A tryptophan carried on a loop was the landmark of this site on 5-formyltetrahydrofolate cyclo-ligase from Brevibacterium, and the binder set against it was a nanobody. Every structure and every effect on binding described here was computed, and none was measured.

Target sequence: MNTGEAVPKAQLRADVRARRASHLEAPDTARRTAQDALTAQVSALVDARQPAVVVGYASLPGEPSLDTALERLIDARVPVLLPTTRKGEPLLLGQVTGPLDELPRGTWDIREPHYPLTTPEALADSPAHGTFLVLVPGLAYDAHGVRLGNGGGFYDRTFGPQGLLADTRHAALRARLEFVGVCWDAERTGTLPRADWDLAVGSVLTETGLHTVSSTT

Starting nanobody: QVQLQESGGGLVQAGGSLRLSCTYSGQTFDIYAMGWFRQAPGKERETVATILRRNGRTQYADAVKGRFTISRDNAKDTVYLEMNSLKPEDTAVYYCASAFLGGGIIAFDNWGQGTQVTVSS

Here is the predicted structure of the unmutated complex.
Amino acid sequence: MNTGEAVPKAQLRADVRARRASHLEAPDTARRTAQDALTAQVSALVDARQPAVVVGYASLPGEPSLDTALERLIDARVPVLLPTTRKGEPLLLGQVTGPLDELPRGTWDIREPHYPLTTPEALADSPAHGTFLVLVPGLAYDAHGVRLGNGGGFYDRTFGPQGLLADTRHAALRARLEFVGVCWDAERTGTLPRADWDLAVGSVLTETGLHTVSSTT
Amino acid sequence: QVQLQESGGGLVQAGGSLRLSCTYSGQTFDIYAMGWFRQAPGKERETVATILRRNGRTQYADAVKGRFTISRDNAKDTVYLEMNSLKPEDTAVYYCASAFLGGGIIAFDNWGQGTQVTVSS
Repeated sequence: MNTGEAVPKAQLRADVRARRASHLEAPDTARRTAQDALTAQVSALVDARQPAVVVGYASLPGEPSLDTALERLIDARVPVLLPTTRKGEPLLLGQVTGPLDELPRGTWDIREPHYPLTTPEALADSPAHGTFLVLVPGLAYDAHGVRLGNGGGFYDRTFGPQGLLADTRHAALRARLEFVGVCWDAERTGTLPRADWDLAVGSVLTETGLHTVSSTT
Repeated sequence: QVQLQESGGGLVQAGGSLRLSCTYSGQTFDIYAMGWFRQAPGKERETVATILRRNGRTQYADAVKGRFTISRDNAKDTVYLEMNSLKPEDTAVYYCASAFLGGGIIAFDNWGQGTQVTVSS
């Protein structure tokens, strides 16, 4: 898709969204199979990492869904945090403890946690040992972990190299963060543009497995 | 991709009314929300009104509640802003924008060119 020429990010986003939307109109066995495989991959990743907390996202139609995997983690007593937003702010995070379909829906009719805190507060409330495993939604990822996000900049403002957690006062929390991008396998793409502000991930999880960022040798 | 075109701006006296239109085309299936925003000279762009595509739920800035109405016409792929009881402080460039799905987060990332509304006292 991106072959090194400058393609506007808005056009790349539109292309991915159109592909995702094409699977919503009729029963799609391949999509169901891919979704089941992704659920298994999330579970396997959490088993391998044994994180203190998993930061997920409330999946929307057409996105790779975390719902089943997150509910299994909640049932297994693994702490799960979901994001919510306030205009112009970094993400807020709140723990979720029950069925995701029972969560309140905010102004945008999007599921959100009951008691959101600032990201540093929410992470500081987590168990003392283990990583903070952050499953980062993206429309596309390249081989170097560069993310094509939804365009709001919330993950960048929270977790990026100049975001909220980049403040030296949060160094202990930042050291525990592990970022894993989530997309469909077909959404792994050629080189994406990256600004110094943009969050990049260390690996990408798809329905086909965990794909570690390529070394530059 | 979604392309947006605003129309209906102009010069109007205080207390008057205008109706802005925003036609959209392209990949409209995955639009989650549409909105009207405005930017007065020397000020930051601000939200005026939004409407969800799926269920039509609306939201308004406090400054325009009771005076402005956002609506949609799915047959014409058009979103409207009906502005009544206009005040000089409503003078701004008005922009139409669309928002898409992303990880439990919404962002307006596709914008029209804007249409000028000028309210004389």

Residues are numbered sequentially along each chain, with no antibody numbering scheme. At the outset the tryptophan, target Trp108, was surrounded by binder Tyr32 from CDR1, Thr50 and Leu52 from CDR2, and Ile106 and Phe108 from CDR3. On a target helix, Arg17 met binder Asp30, Phe100 and Asp109. CDR3 also carried three consecutive glycines, at positions 102 to 104. Each step mutated the template, meaning the best design up to that point, and was compared with it.

The first step, p.Phe100Tyr in CDR3, raised predicted affinity and became the template. The ring still lay against target Arg17, and the residue's backbone gained a hydrogen bond to target Asn150, while binder Arg57 lost its bond to the backbone of target Gly106. The added hydroxyl had no evident partner, so the benefit may have come from a small shift of the loop.

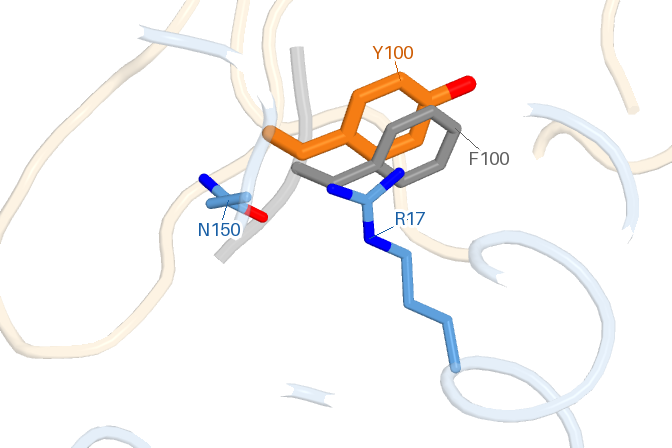
The p.Phe100Tyr mutation, with the old side chain in gray, the new one in orange, and target Arg17 and Asn150 in blue. Each close-up shows one of several predicted models, with close polar atoms joined by dashes; the text follows the consensus of the predictions, so the two can differ.

With p.Tyr32Thr in CDR1, computed binding went down, and the tyrosine was kept. It had hydrogen-bonded to the backbone of target Trp108 and Asp109, whereas threonine made no lasting contact, probably being too short to reach. Binder Ala33 came against Trp108 without making up the loss.

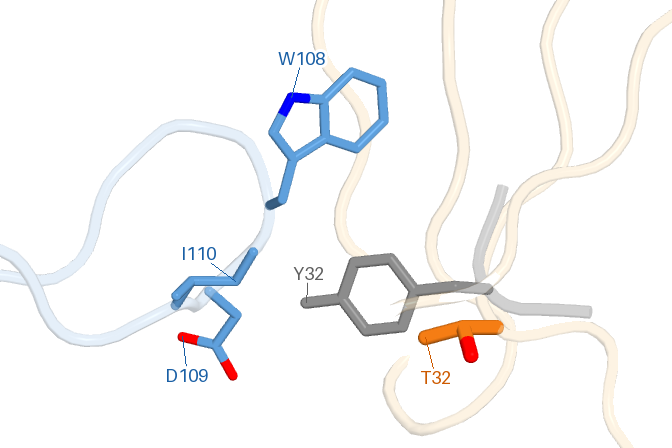
The p.Tyr32Thr mutation beside target Trp108, Asp109 and Ile110.

Next, p.Gly103Ser in CDR3 scored far below the template. The glycine backbone had hydrogen-bonded to target Glu63, and the serine variant could not be placed reliably on the target. That so small a side chain cost so much suggested either tight space or a backbone conformation that favors glycine.

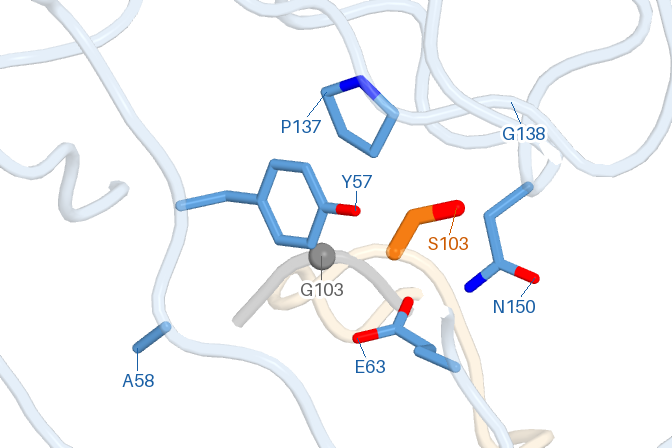
The p.Gly103Ser mutation among target Tyr57, Ala58, Glu63 and Pro137.

Combining p.Gly102Leu with p.Gly103Leu made predicted affinity fall steeply. Binder Gly102 had only grazed target Leu60, Glu63 and Asn150, and no trustworthy complex emerged to show what the leucines did. Losing Gly103 could have been enough, so leucine at 102 could not be judged separately.

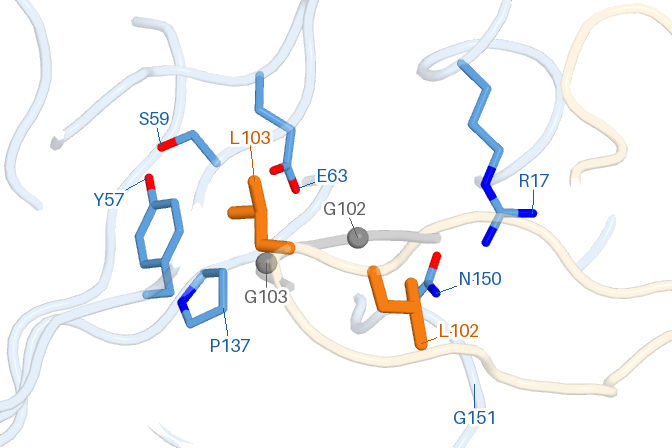
The p.Gly102Leu and p.Gly103Leu variant laid onto the earlier design's pose, near target Arg17, Tyr57, Glu63 and Asn150.

The single mutation p.Gly102Ile scored above the template and replaced it. Isoleucine nestled against target Pro137, Gly138, Leu139, Gly149 and Asn150, apparently filling space that glycine had left empty. Elsewhere, binder Arg57 recovered its bond to the backbone of target Gly106.

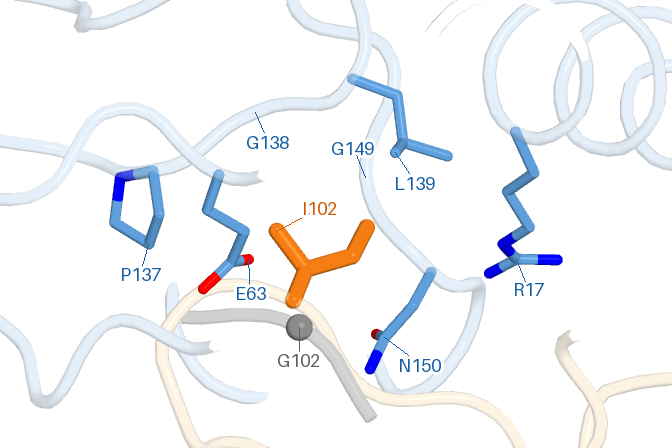
The p.Gly102Ile mutation with target Pro137, Gly138, Leu139, Gly149 and Asn150.

The pair p.Gln27Asp in CDR1 and p.Ile105Gln in CDR3 was predicted to be very harmful. Binder Gln27 had bonded to the backbone of target Ala14, and Ile105 had rested against target Pro83, Thr85 and Phe154. An amide would plausibly suit that largely nonpolar patch poorly, but the variant's placement was uncertain and neither mutation was tested alone.

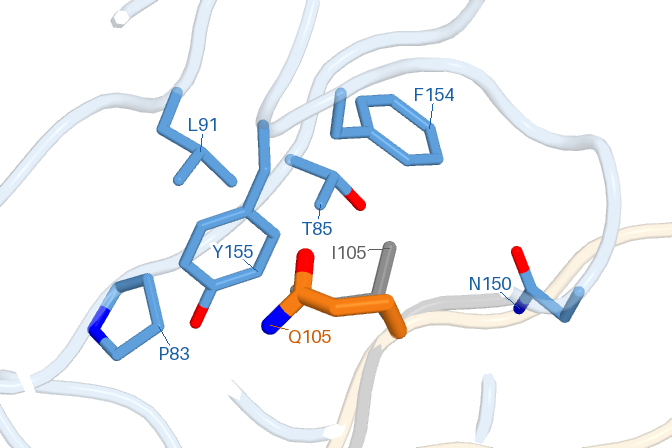
The p.Ile105Gln mutation near target Pro83, Thr85, Leu91 and Phe154.

After p.Arg57Gln in CDR2 and p.Ile102Pro in CDR3, predicted affinity was much lower, and no dependable binding mode was found. The mutations removed both the arginine that bonded to target Gly106 and the isoleucine lying against target Pro137 and Leu139. Proline may also have distorted the loop, though the two effects could not be separated.

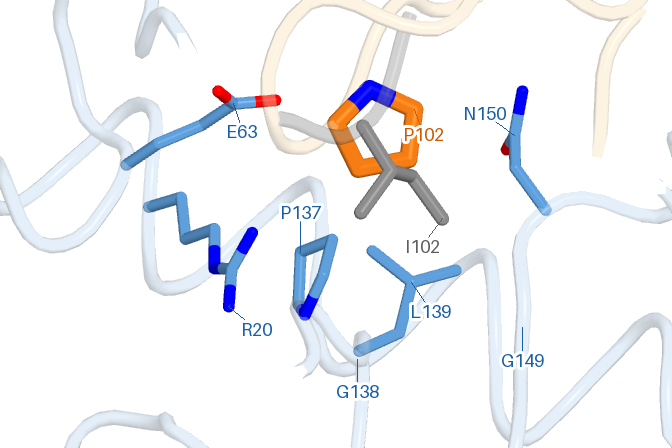
The p.Ile102Pro mutation alongside target Glu63, Pro137, Leu139 and Asn150.

Computed binding went up with p.Ile102Thr and p.Asp109Glu, both in CDR3, and both were carried forward. Threonine, branched like isoleucine, stayed against target Leu139 and Asn150 and added a hydrogen bond to target Arg17. Binder Glu109 preserved the aspartate's salt bridge to that arginine, and binder Gln1 picked up contacts with target Ala10 and Gln11. An extra polar partner for Arg17 was a plausible explanation, but the gain belonged to the pair.

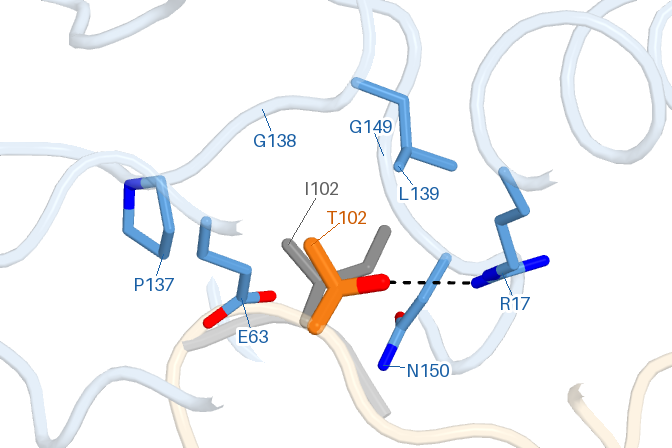
The p.Ile102Thr mutation with target Arg17, Leu139 and Asn150.

The following step brought p.Arg54Lys in CDR2 together with p.Leu101Val and p.Ile106Val in CDR3; predicted affinity rose, and all three entered the template. Binder Val101 still touched target Leu60 and Ile110, and Val106 still touched target Trp108. Lys54 gave up the arginine's salt bridge to target Asp109, while binder Thr102 gained contact with target Pro137. These contacts did not readily explain the improvement.

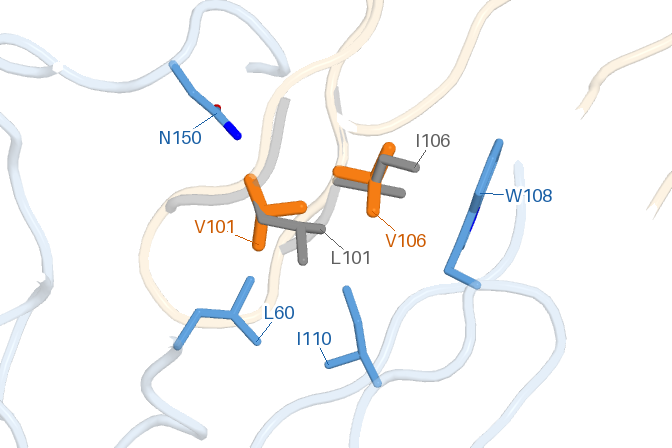
The p.Leu101Val and p.Ile106Val mutations beside target Leu60, Trp108 and Ile110.

A variant with p.Asn55Asp in CDR2 and p.Tyr100Asn and p.Ala107Leu in CDR3 scored below the template. Binder Asn100 hydrogen-bonded to target Arg17, and Leu107 reached beyond target Asn150 to Gly151 and Gly152. However, binder Asp55 put a negative charge close to target Asp109. That repulsion, or the loss of the aromatic ring against Arg17, may have outweighed the new contacts.

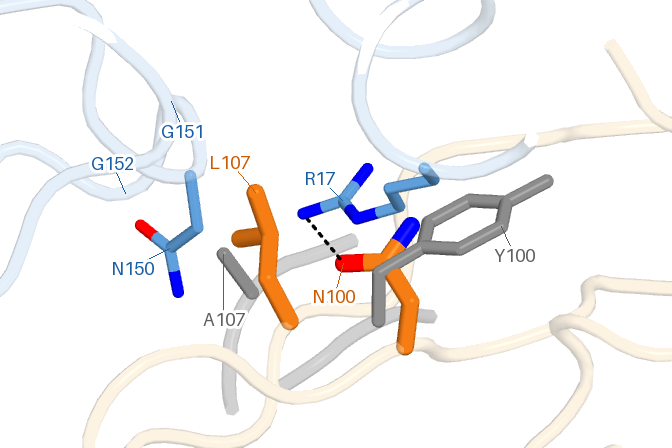
The p.Ala107Leu and p.Tyr100Asn mutations with target Arg17, Asn150, Gly151 and Gly152.

Predicted affinity fell sharply with p.Phe29Met in CDR1 and p.Gly103Tyr in CDR3. The tyrosine kept the backbone bond to target Glu63, bonded to target Arg20 and Gly138, and lay against Tyr57, Pro64 and Pro137. Methionine, though, lost the phenylalanine's hold on target Arg17, Ala18 and Ala21, and binder Gln27 came away from target Ala14. Either mutation could have loosened CDR1 from the helix.

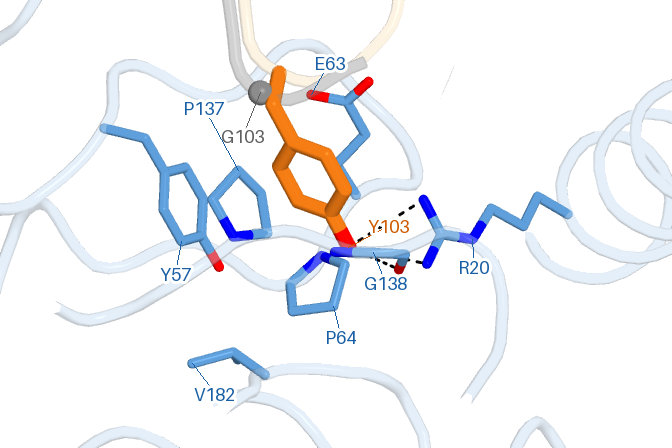
The p.Gly103Tyr mutation among target Arg20, Tyr57, Glu63, Pro64 and Gly138.

Together, p.Gly103Asp and the reversion p.Val106Ile were predicted to be strongly harmful, and the complex could not be modelled with confidence. Isoleucine at binder position 106 had sat against target Trp108 in earlier templates, so suspicion fell on the aspartate. It replaced a sensitive glycine and would have brought a like charge toward target Glu63.

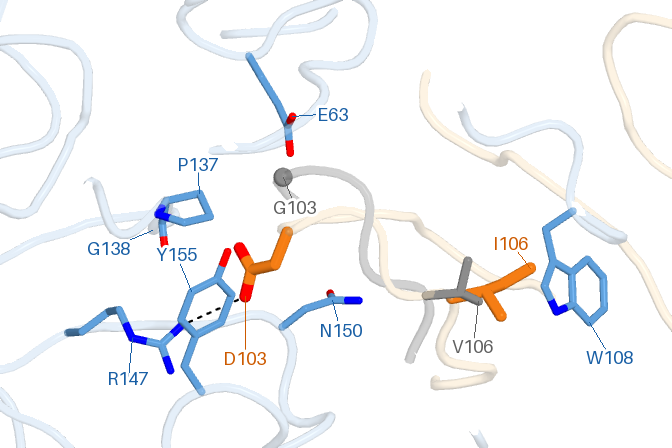
The p.Gly103Asp and p.Val106Ile mutations with target Glu63, Trp108 and Pro137.

With p.Asp30Tyr in CDR1 and p.Gly104Phe in CDR3, computed binding went far down. Binder Tyr30 spread from target Arg17 to Ala18 and Ala21, and Phe104 lodged among target residues including Tyr57, Pro83, Leu91 and Tyr155. Gone were the glycine's backbone-to-backbone hydrogen bond with target Ala58 and binder Gln27's contact with target Ala14. The added bulk may have kept the nanobody from seating as before.

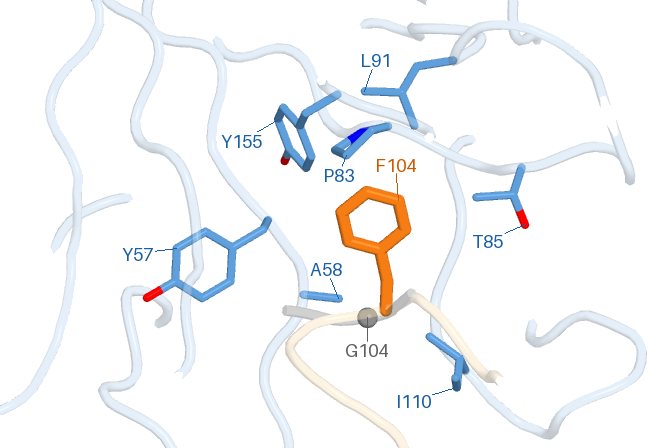
The p.Gly104Phe mutation near target Tyr57, Ala58, Pro83, Leu91 and Tyr155.

The combination of p.Leu52Pro in CDR2 and p.Gly104Arg in CDR3 scored far below the template. Binder Leu52 had flanked target Trp108, and Gly104 had paired with target Ala58. Both contacts were plausibly disrupted, but the modelled arrangement was too uncertain to tell.

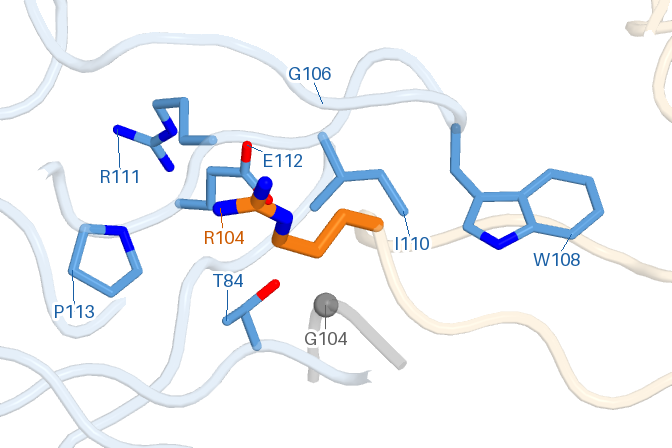
The p.Gly104Arg mutation, with the variant laid onto the earlier design's pose, near target Thr84, Trp108, Ile110 and Glu112.

For p.Ile105Tyr alone in CDR3, predicted affinity was far lower. Tyrosine retained the isoleucine's contacts with target Thr85, Asn150 and Phe154, added a hydrogen bond to Asn150, and reached target Gly152 and Tyr155. Meanwhile binder Thr102 lost its bond to target Arg17, hinting that the larger ring had displaced the loop, although the contacts hardly accounted for so large a drop.

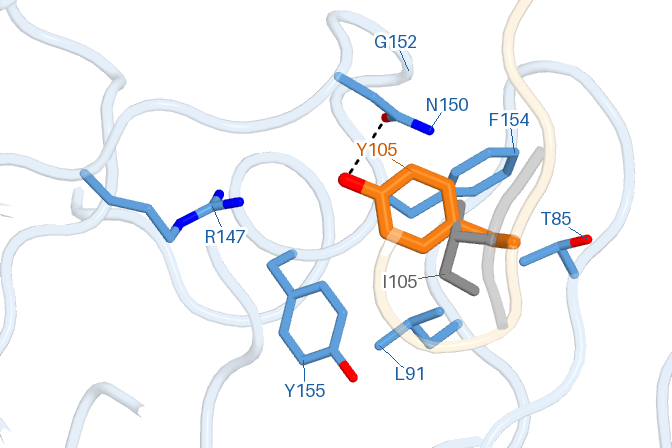
The p.Ile105Tyr mutation with target Thr85, Asn150, Gly152, Phe154 and Tyr155.

The best design overall was the template from the ninth step, which scored far above the starting nanobody and had a confidently predicted interface. It differed from the start by p.Arg54Lys, p.Phe100Tyr, p.Leu101Val, p.Gly102Thr, p.Ile106Val and p.Asp109Glu.

Final nanobody: QVQLQESGGGLVQAGGSLRLSCTYSGQTFDIYAMGWFRQAPGKERETVATILRKNGRTQYADAVKGRFTISRDNAKDTVYLEMNSLKPEDTAVYYCASAYVTGGIVAFENWGQGTQVTVSS

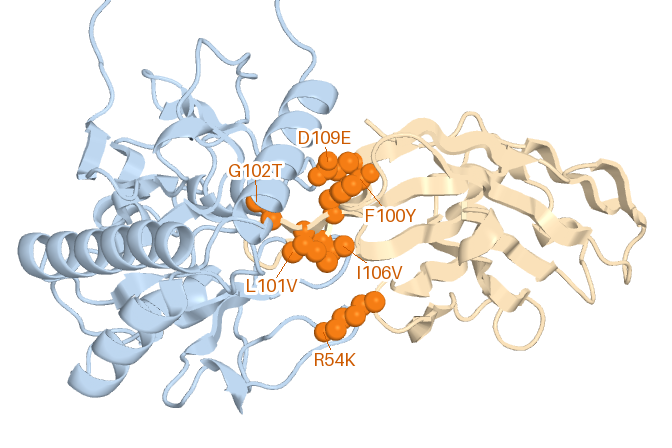
The whole final complex, with the target in pale blue, the binder in pale orange, and side chains that differ from the start as orange spheres.

Taken together, the predictions favored a binder that held both Trp108 and Arg17 of the target while keeping the middle of CDR3 slim. Around the tryptophan they favored binder Tyr32, long enough to bond to the target backbone, in a mostly nonpolar collar of Ala33, Thr50, Leu52, Val106 and Phe108, with Val101 nearby on target Leu60 and Ile110. Around the arginine, the preferred design offered aromatic rings at binder positions 29 and 100 and an acid at 109. Binder position 102 did well with a beta-branched side chain, either isoleucine or, alongside Glu109, a threonine able to bond to Arg17.

The predictions also favored glycine at binder positions 103 and 104, whose backbones bonded to target Glu63 and Ala58, and isoleucine at 105 against target Thr85 and Phe154. Every variant that altered one of these three scored far lower, although 104 was never changed alone. They argued against bulk or polarity in that stretch and, more tentatively, against prolines in the contacting loops and acids near target Glu63 or Asp109. Extra contacts from large side chains were a poor guide to predicted affinity when existing ones were lost along the way.